# Mutating an antibody against a type III secretion chaperone

The surface our antibody covers is mostly helical, with a hydrophobic patch, a run of acidic side chains and a small strand-and-loop edge. It belongs to a type III secretion system chaperone from Pseudomonadota. All structures and binding effects here are computed, and none has been tested experimentally.

Here is the target: MNSPITAHPALRDFMARRGIAADALRNGRLTLTIDGKYRVHLLPAPDGRLALQAKVMTLPGEEGSHVAGQAIERLLNLGAGMLREHASTLCFETKGQVLQLQQSLASDISGELLDAEVAEFTNALDFWARTGKSL

And here is our starting Fv, numbered sequentially along each chain: VH: EVKLEESGGGLVQPGGSMKLSCVASGINFEFYLMSWVRQSPEKGLEWVAEIDVKLLNSATHYAASVKGRFTISRDDSKSSVYLQMNNLRPEDTGIYYCTTILGPSIKEYYWGQGTSLTVSS VL: DIVLTQSPASLAVSLGQRATISCRASESLINKPNAYLNWFQQRPGQPPKLLIYATAKLASGVPARFSGSGSGTDFSLNIHPMEEDDTAMYFCQQRSINSWTFGGGTKLEIK

The two are predicted to dock like this:
Amino acid sequence: MNSPITAHPALRDFMARRGIAADALRNGRLTLTIDGKYRVHLLPAPDGRLALQAKVMTLPGEEGSHVAGQAIERLLNLGAGMLREHASTLCFETKGQVLQLQQSLASDISGELLDAEVAEFTNALDFWARTGKSL
Amino acid sequence: EVKLEESGGGLVQPGGSMKLSCVASGINFEFYLMSWVRQSPEKGLEWVAEIDVKLLNSATHYAASVKGRFTISRDDSKSSVYLQMNNLRPEDTGIYYCTTILGPSIKEYYWGQGTSLTVSS
Amino acid sequence: DIVLTQSPASLAVSLGQRATISCRASESLINKPNAYLNWFQQRPGQPPKLLIYATAKLASGVPARFSGSGSGTDFSLNIHPMEEDDTAMYFCQQRSINSWTFGGGTKLEIK
């Protein structure tokens, strides 16, 4: 059974330390704006877990186009080559042609570890966003 | 086993030039950002320069104290990073470490043993 | 640029006791992407070794007697219990996009 995201102890601590009110949630998720340019989402996941999600880029062309397929394949191949070394995963959403970064968090994560995971995820997001622009 | 091995240090007069090299093994070099950090008794640890992965066009970044005098470069076919140092000053004296981080990671820091540079008249 | 100020510069701690090293950032690290507060250990004659990354996460192979904490501008490294092998220099470090800053270091030794 999934707990409401606001019931997660680590998230409550995280929000309190940042002065974020409990009513800041939109569509069941908390969105952080990091350095005025990265939008990082915290959302519920199965078994009382939290997940991090962010948009890396919107890919050019229509759904299923050869151009979008080549860009996706290139980025996913780079991500696979790095899999052993980081916790986040690139995922492609075909509706809207969006490449996303995702990371699942342990259900028993502490507030300080949540801070650390957000920082680590944002570093990875910055890397992938810059890499996508260079393709 | 990851190994970084620096070379090319030594004694040089003020205004002189020196080129440092660092060879990496045990990593997939093309995915790693490469950096130089120096250490002296007066300033402690001081970041010098960084070069991004080839996919980020091997973009370079420099500490203000060395900008315009130092050039970092990489050769992925040789798993190597270089630091060309021109117009050297006594304050550039120190131990120069080659360091590396996997591009998307914040936890994987590898360091070489360092190579000594002395800038003295 | 962020300036990191460590205190104390030197610290002597008895075996089995707690050592605490402080690091203060010149501006808050909250909501800064890639602005990580890390801790490095440097034993005599060796290069620095990562102990703690992202304020509180243990690096691979680092024993649980090391811990990091802090938020905003104030951060600390704790070692408990203090052991003989912990005699070293300790540095805090932040890494933001395309920039690194180190604290001045703290010499830790057995009392």

At the outset, the heavy chain covers target Leu78, Met82 and Phe127, while the light chain reaches target Asp35, Glu117 and Glu120. Each design is built on the running best and compared with it.

## Heavy Ile106Ala + light Asn34His

When we model this pair, the complex is about as stable as the start, so we keep neither. In CDR-H3, alanine gives up isoleucine's packing against target Glu120 and Asn123. In CDR-L1, histidine retains a hydrogen bond to target Asn123 and adds contact with Asp126. Loss and gain may cancel.

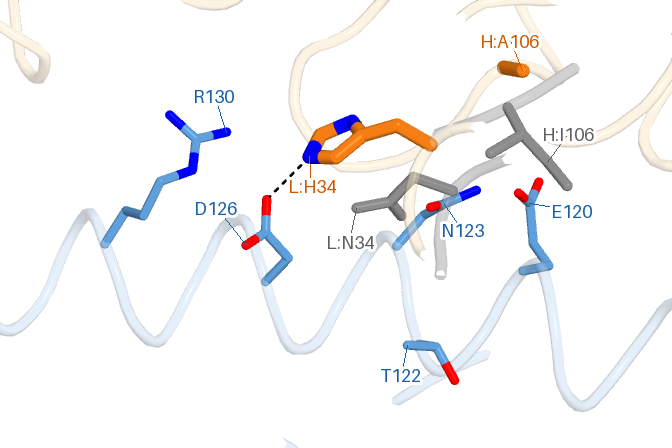
Light Asn34His and heavy Ile106Ala near target Glu120, Asn123 and Asp126, with old side chains gray, new ones orange and target residues blue. Each close-up shows one of several predicted models, with close polar atoms joined by dashes; the description keeps to bonds found in a majority of the models.

## Heavy Asp52Glu + light Pro33Val

This design is predicted to bind more tightly and becomes the running best. The longer glutamate in CDR-H2 preserves the salt bridge to target Arg130. In CDR-L1, proline lay against target Ile34 and Asp35; valine touches Asp35, Tyr38 and Asp126 and makes a backbone hydrogen bond to Asp35. Valine has the amide hydrogen that proline lacks, which may help, though we cannot separate the two mutations.

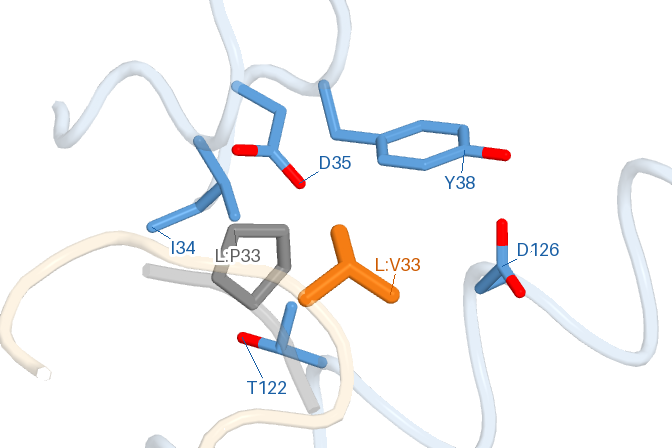
Light Pro33Val beside target Ile34, Asp35, Tyr38 and Asp126.

## Light Asn31Ile + light Tyr36Leu

The model says these mutations likely diminish binding, so we drop them. Both sit in CDR-L1. Isoleucine touches target Arg18 and Ile34, but loses asparagine's hydrogen bond to Arg18 and the backbone pairing with Asp35. Leucine rests on target Ala119, which tyrosine only grazed. Added packing apparently fails to repay the lost hydrogen bonds.

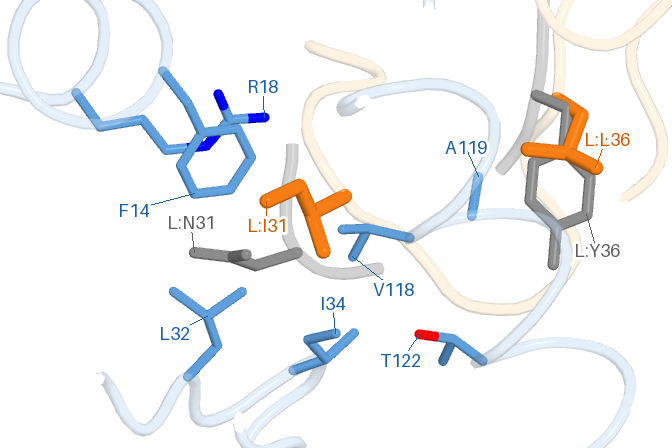
Light Asn31Ile and Tyr36Leu near target Arg18, Ile34 and Ala119.

## Heavy Leu102Ala + light Ile30Gln

Modeling leaves the stability of the complex essentially unchanged, and the running best stands. Alanine in CDR-H3 sits against target Glu85, which leucine only brushed, and glutamine in CDR-L1 takes over isoleucine's contact with target Arg18. Heavy Tyr32 and Ser105 gain hydrogen bonds to target Glu85, without evident benefit.

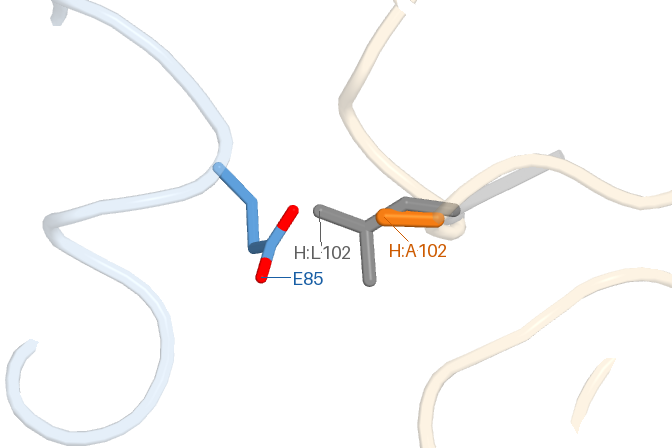
Heavy Leu102Ala next to target Glu85.

## Light Asn31Gly + light Ala56Val

Here we expect tighter binding, and both mutations carry forward. Glycine sheds asparagine's contacts with target Arg18 and Ile34 but keeps the backbone pairing with Asp35, suggesting that the main chain matters more. In CDR-L2, alanine scarcely reached target Leu113, whereas the larger valine packs against Glu112 and Leu113. Either change could be responsible.

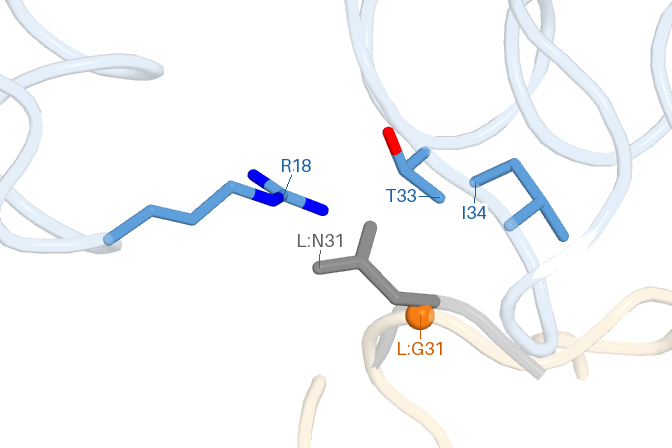
Light Asn31Gly near target Arg18, Thr33 and Ile34.

## Light Gly31Leu + light Val33Tyr

According to the model, this pair likely weakens binding severely, and we discard it. Leucine loses glycine's backbone pairing with target Asp35 and makes only glancing contacts. Tyrosine keeps valine's packing partners and hydrogen bonds to target Lys37, but forfeits the other backbone bond to Asp35. Heavy Ile106 also loses its packing, so the added bulk may displace more than CDR-L1.

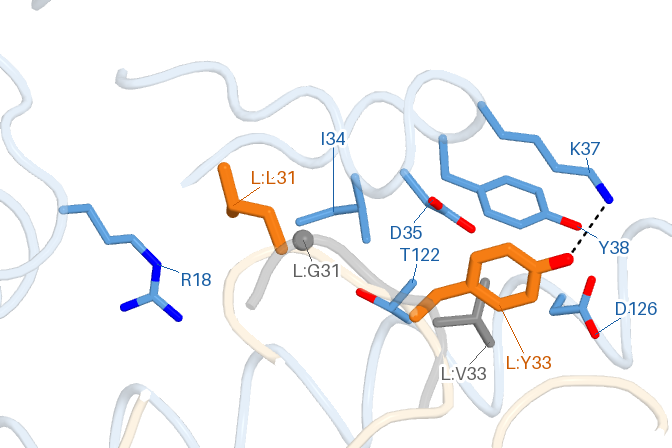
Light Val33Tyr and Gly31Leu around target Ile34, Asp35, Lys37 and Tyr38.

## Heavy Pro104Ala + light Leu37Val

With these two modeled, the complex is no more or less stable, and neither is kept. In CDR-H3, alanine retains proline's backbone bond to target His86 and its packing on Ala124 and Phe127, while losing Met82 and Trp128. The ring therefore seems dispensable. Light residue 37, in CDR-L1, has no lasting target contact in either form.

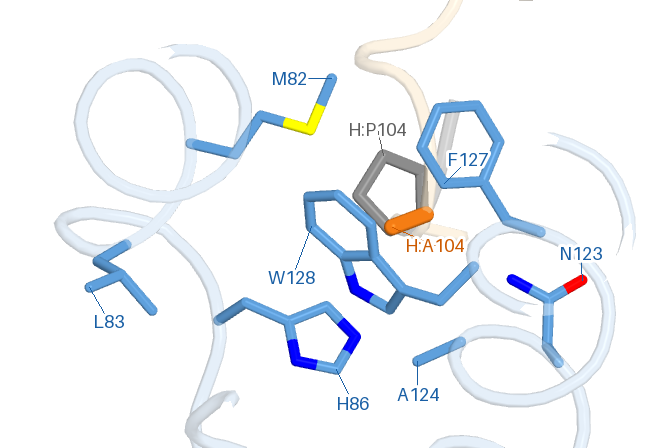
Heavy Pro104Ala among target Met82, His86, Ala124, Phe127 and Trp128.

## Heavy Leu56Pro + light Lys57Glu

Predicted binding is looser for this design, so we set it aside. The CDR-L2 lysine forms salt bridges with target Glu117 and Glu120, and glutamate puts a negative charge beside those same acids. In CDR-H2, proline abandons leucine's packing on target Phe127 and Arg130. Repulsion and lost packing could both contribute.

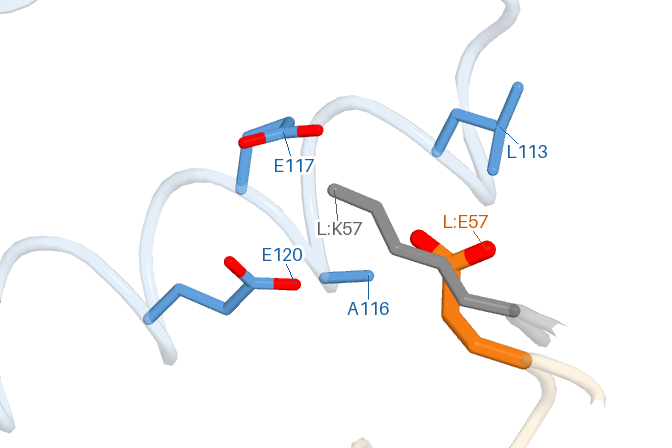
Light Lys57Glu facing target Glu117 and Glu120.

## Heavy Lys107Phe + light Gly31Trp

From what the model says, these likely reduce binding, and the running best stays. Phenylalanine in CDR-H3, like the lysine before it, hardly meets the target. Tryptophan keeps the backbone pairing with target Asp35 and adds packing on Arg18, Ile20, Leu32 and Ile34. Meanwhile, heavy Val53 loses target Phe127 and heavy Pro104 loses Trp128. Perhaps accommodating the large ring shifts the whole antibody.

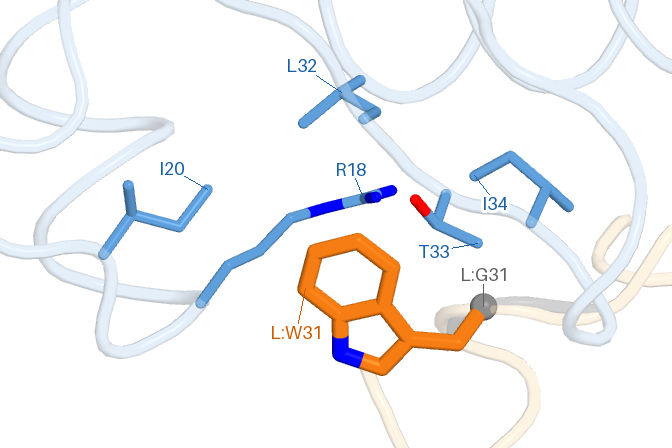
Light Gly31Trp near target Arg18, Ile20, Leu32 and Ile34.

## Light Tyr53Phe + light Lys57Ile

The modeled complex is strongly destabilized, so neither mutation stays. Isoleucine packs against target Leu113 and Ala116 but cannot replace lysine's salt bridges to Glu117 and Glu120. Framework residue 53 loses its faint contact with target Glu120 along with its hydroxyl. Both designs lacking light Lys57 fare worse, which points to its charge, although each carries a second mutation.

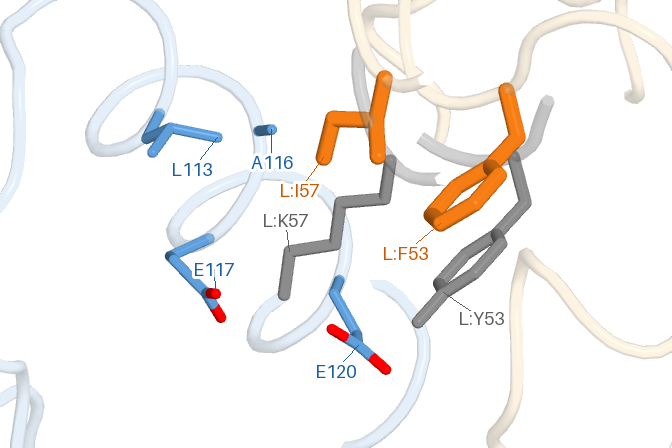
Light Lys57Ile and Tyr53Phe near target Leu113, Ala116, Glu117 and Glu120.

## Heavy Pro104Gly + light Leu37Val + light Ile97Leu

This trio is predicted to bind more tightly and becomes the running best. Glycine only skims the hydrophobic patch that proline occupied. Heavy Gly103 now makes the backbone bond to target His86, heavy Leu55 gains Phe127, and heavy Asn57 hydrogen bonds to Ser134. Light Val37 still has no steady contact, and residue 97 in CDR-L3 grazes target Asp126 as before. A more flexible CDR-H3 may let its neighbors settle, but no design isolates that effect.

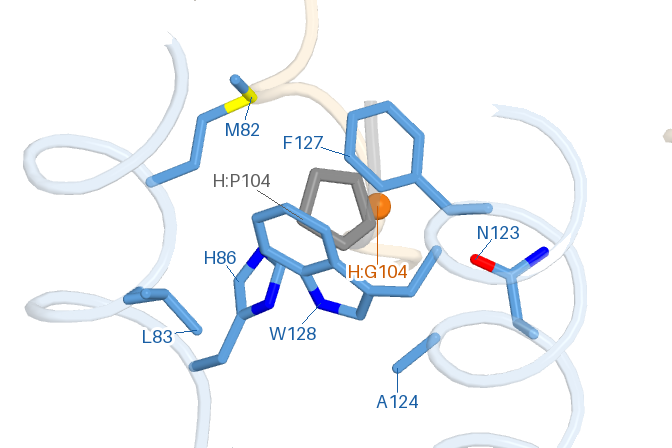
Heavy Pro104Gly near target Met82, His86, Ala124 and Phe127.

## Light Ala35Tyr + light Val56Phe

The model suggests little effect on binding, so we keep neither. In CDR-L1, tyrosine reaches target Arg18, where alanine only brushed Ala119. Phenylalanine extends valine's contact with target Glu112 to Asp115. These gains may be offset as heavy Leu55 loses target Phe127 and heavy Asn57 loses Ser134.

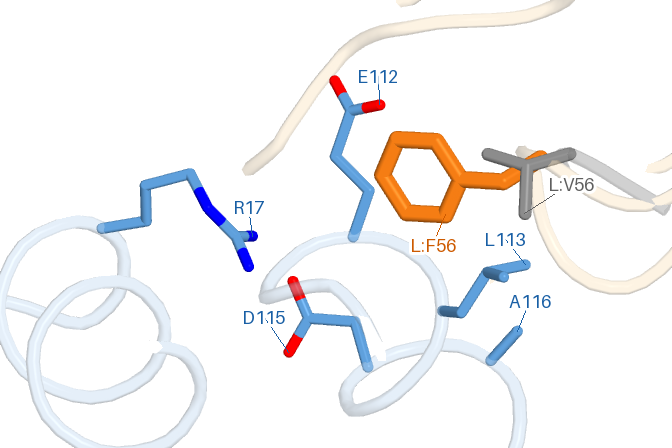
Light Val56Phe beside target Glu112, Leu113 and Asp115.

## Light Gly31Gln + light Leu97Tyr

When we model these, stability is about the same, and the running best holds. Glutamine preserves the backbone pairing with target Asp35, touches Ile34 and hydrogen bonds to the backbone of Thr33. So light position 31 can accept a flexible, polar side chain. Tyrosine, like leucine, stays at the fringe near target Asp126.

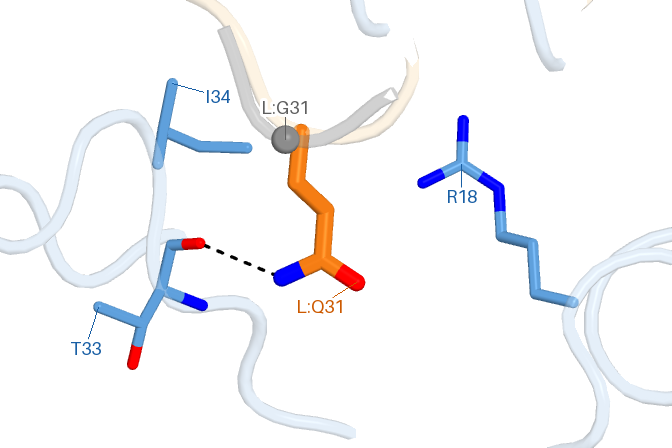
Light Gly31Gln near target Arg18, Thr33 and Ile34.

## Heavy Phe31Tyr + heavy Ile106Leu

We expect this design to bind much like the running best, and we do not adopt it. Both swaps are conservative. The CDR-H1 ring still lies on target Gly81 and Met82, and leucine covers target Glu120 and Asn123 as isoleucine did.

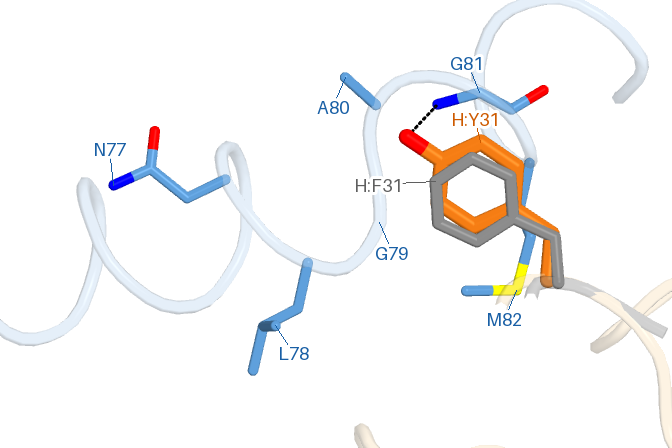
Heavy Phe31Tyr near target Leu78, Gly81 and Met82.

## Heavy Phe31Asp + heavy Gly104Phe

By the model's account, binding likely changes little, and neither mutation carries forward. Aspartate leaves target Gly81 and Met82 and touches Leu78. Phenylalanine fills the space glycine left open, against target Met82, His86, Ala124, Phe127 and Trp128. Yet heavy Leu55 loses target Phe127 and Ser134, and heavy Gly103 loses His86. The new ring may simply trade one set of contacts for another.

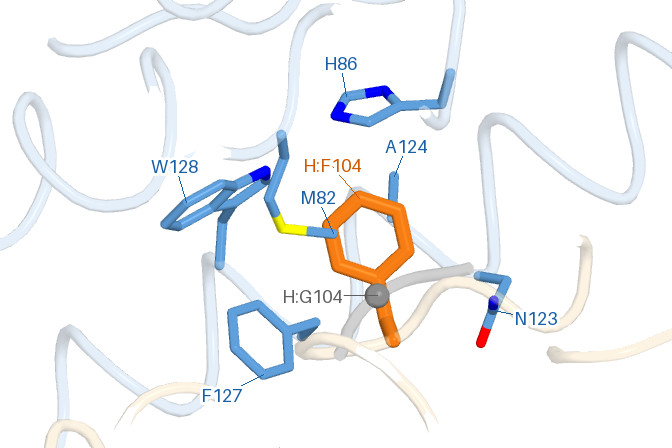
Heavy Gly104Phe among target Met82, His86, Ala124, Phe127 and Trp128.

## What this target wants from a binder

Our best design overall combines heavy Asp52Glu + Pro104Gly with light Asn31Gly + Pro33Val + Leu37Val + Ala56Val + Ile97Leu. It is predicted to bind far better than the start, with a confidently modeled interface.

Here is its sequence: VH: EVKLEESGGGLVQPGGSMKLSCVASGINFEFYLMSWVRQSPEKGLEWVAEIEVKLLNSATHYAASVKGRFTISRDDSKSSVYLQMNNLRPEDTGIYYCTTILGGSIKEYYWGQGTSLTVSS VL: DIVLTQSPASLAVSLGQRATISCRASESLIGKVNAYVNWFQQRPGQPPKLLIYATVKLASGVPARFSGSGSGTDFSLNIHPMEEDDTAMYFCQQRSLNSWTFGGGTKLEIK

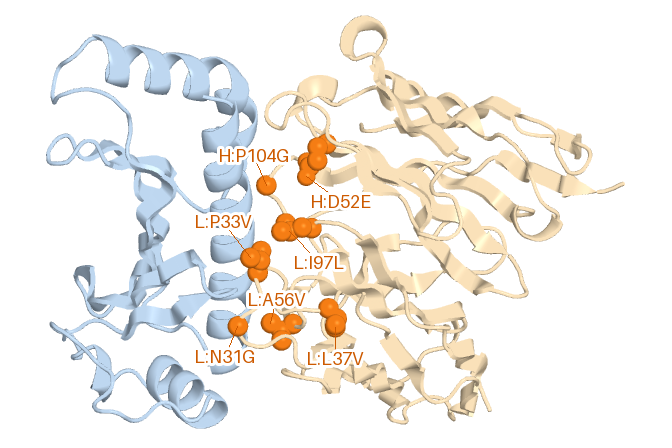
The final complex, with the target pale blue, the binder pale orange and side chains that differ from the start as orange spheres.

On the heavy chain, the predictions favor hydrophobic Val53, Leu55 and Leu56 around target Phe127, and an acid at position 52 facing target Arg130. Glycine at heavy 104 belongs to the best combination, though filling that space is tolerated, as is some variation at heavy 31, 102 and 106.

On the light chain, they favor a positive Lys57 between target Glu117 and Glu120, and a modest hydrophobic residue at 56 beside target Glu112. They also favor backbone hydrogen bonds from light 31 and 33 to target Asp35, with glycine or a flexible polar residue at 31 and compact valine at 33.

Because the mutations come in groups, these preferences remain inferences. The predictions argue against removing the charge of light Lys57, putting proline at heavy 56, or placing bulky hydrophobic side chains at light 31, especially alongside a large ring at light 33.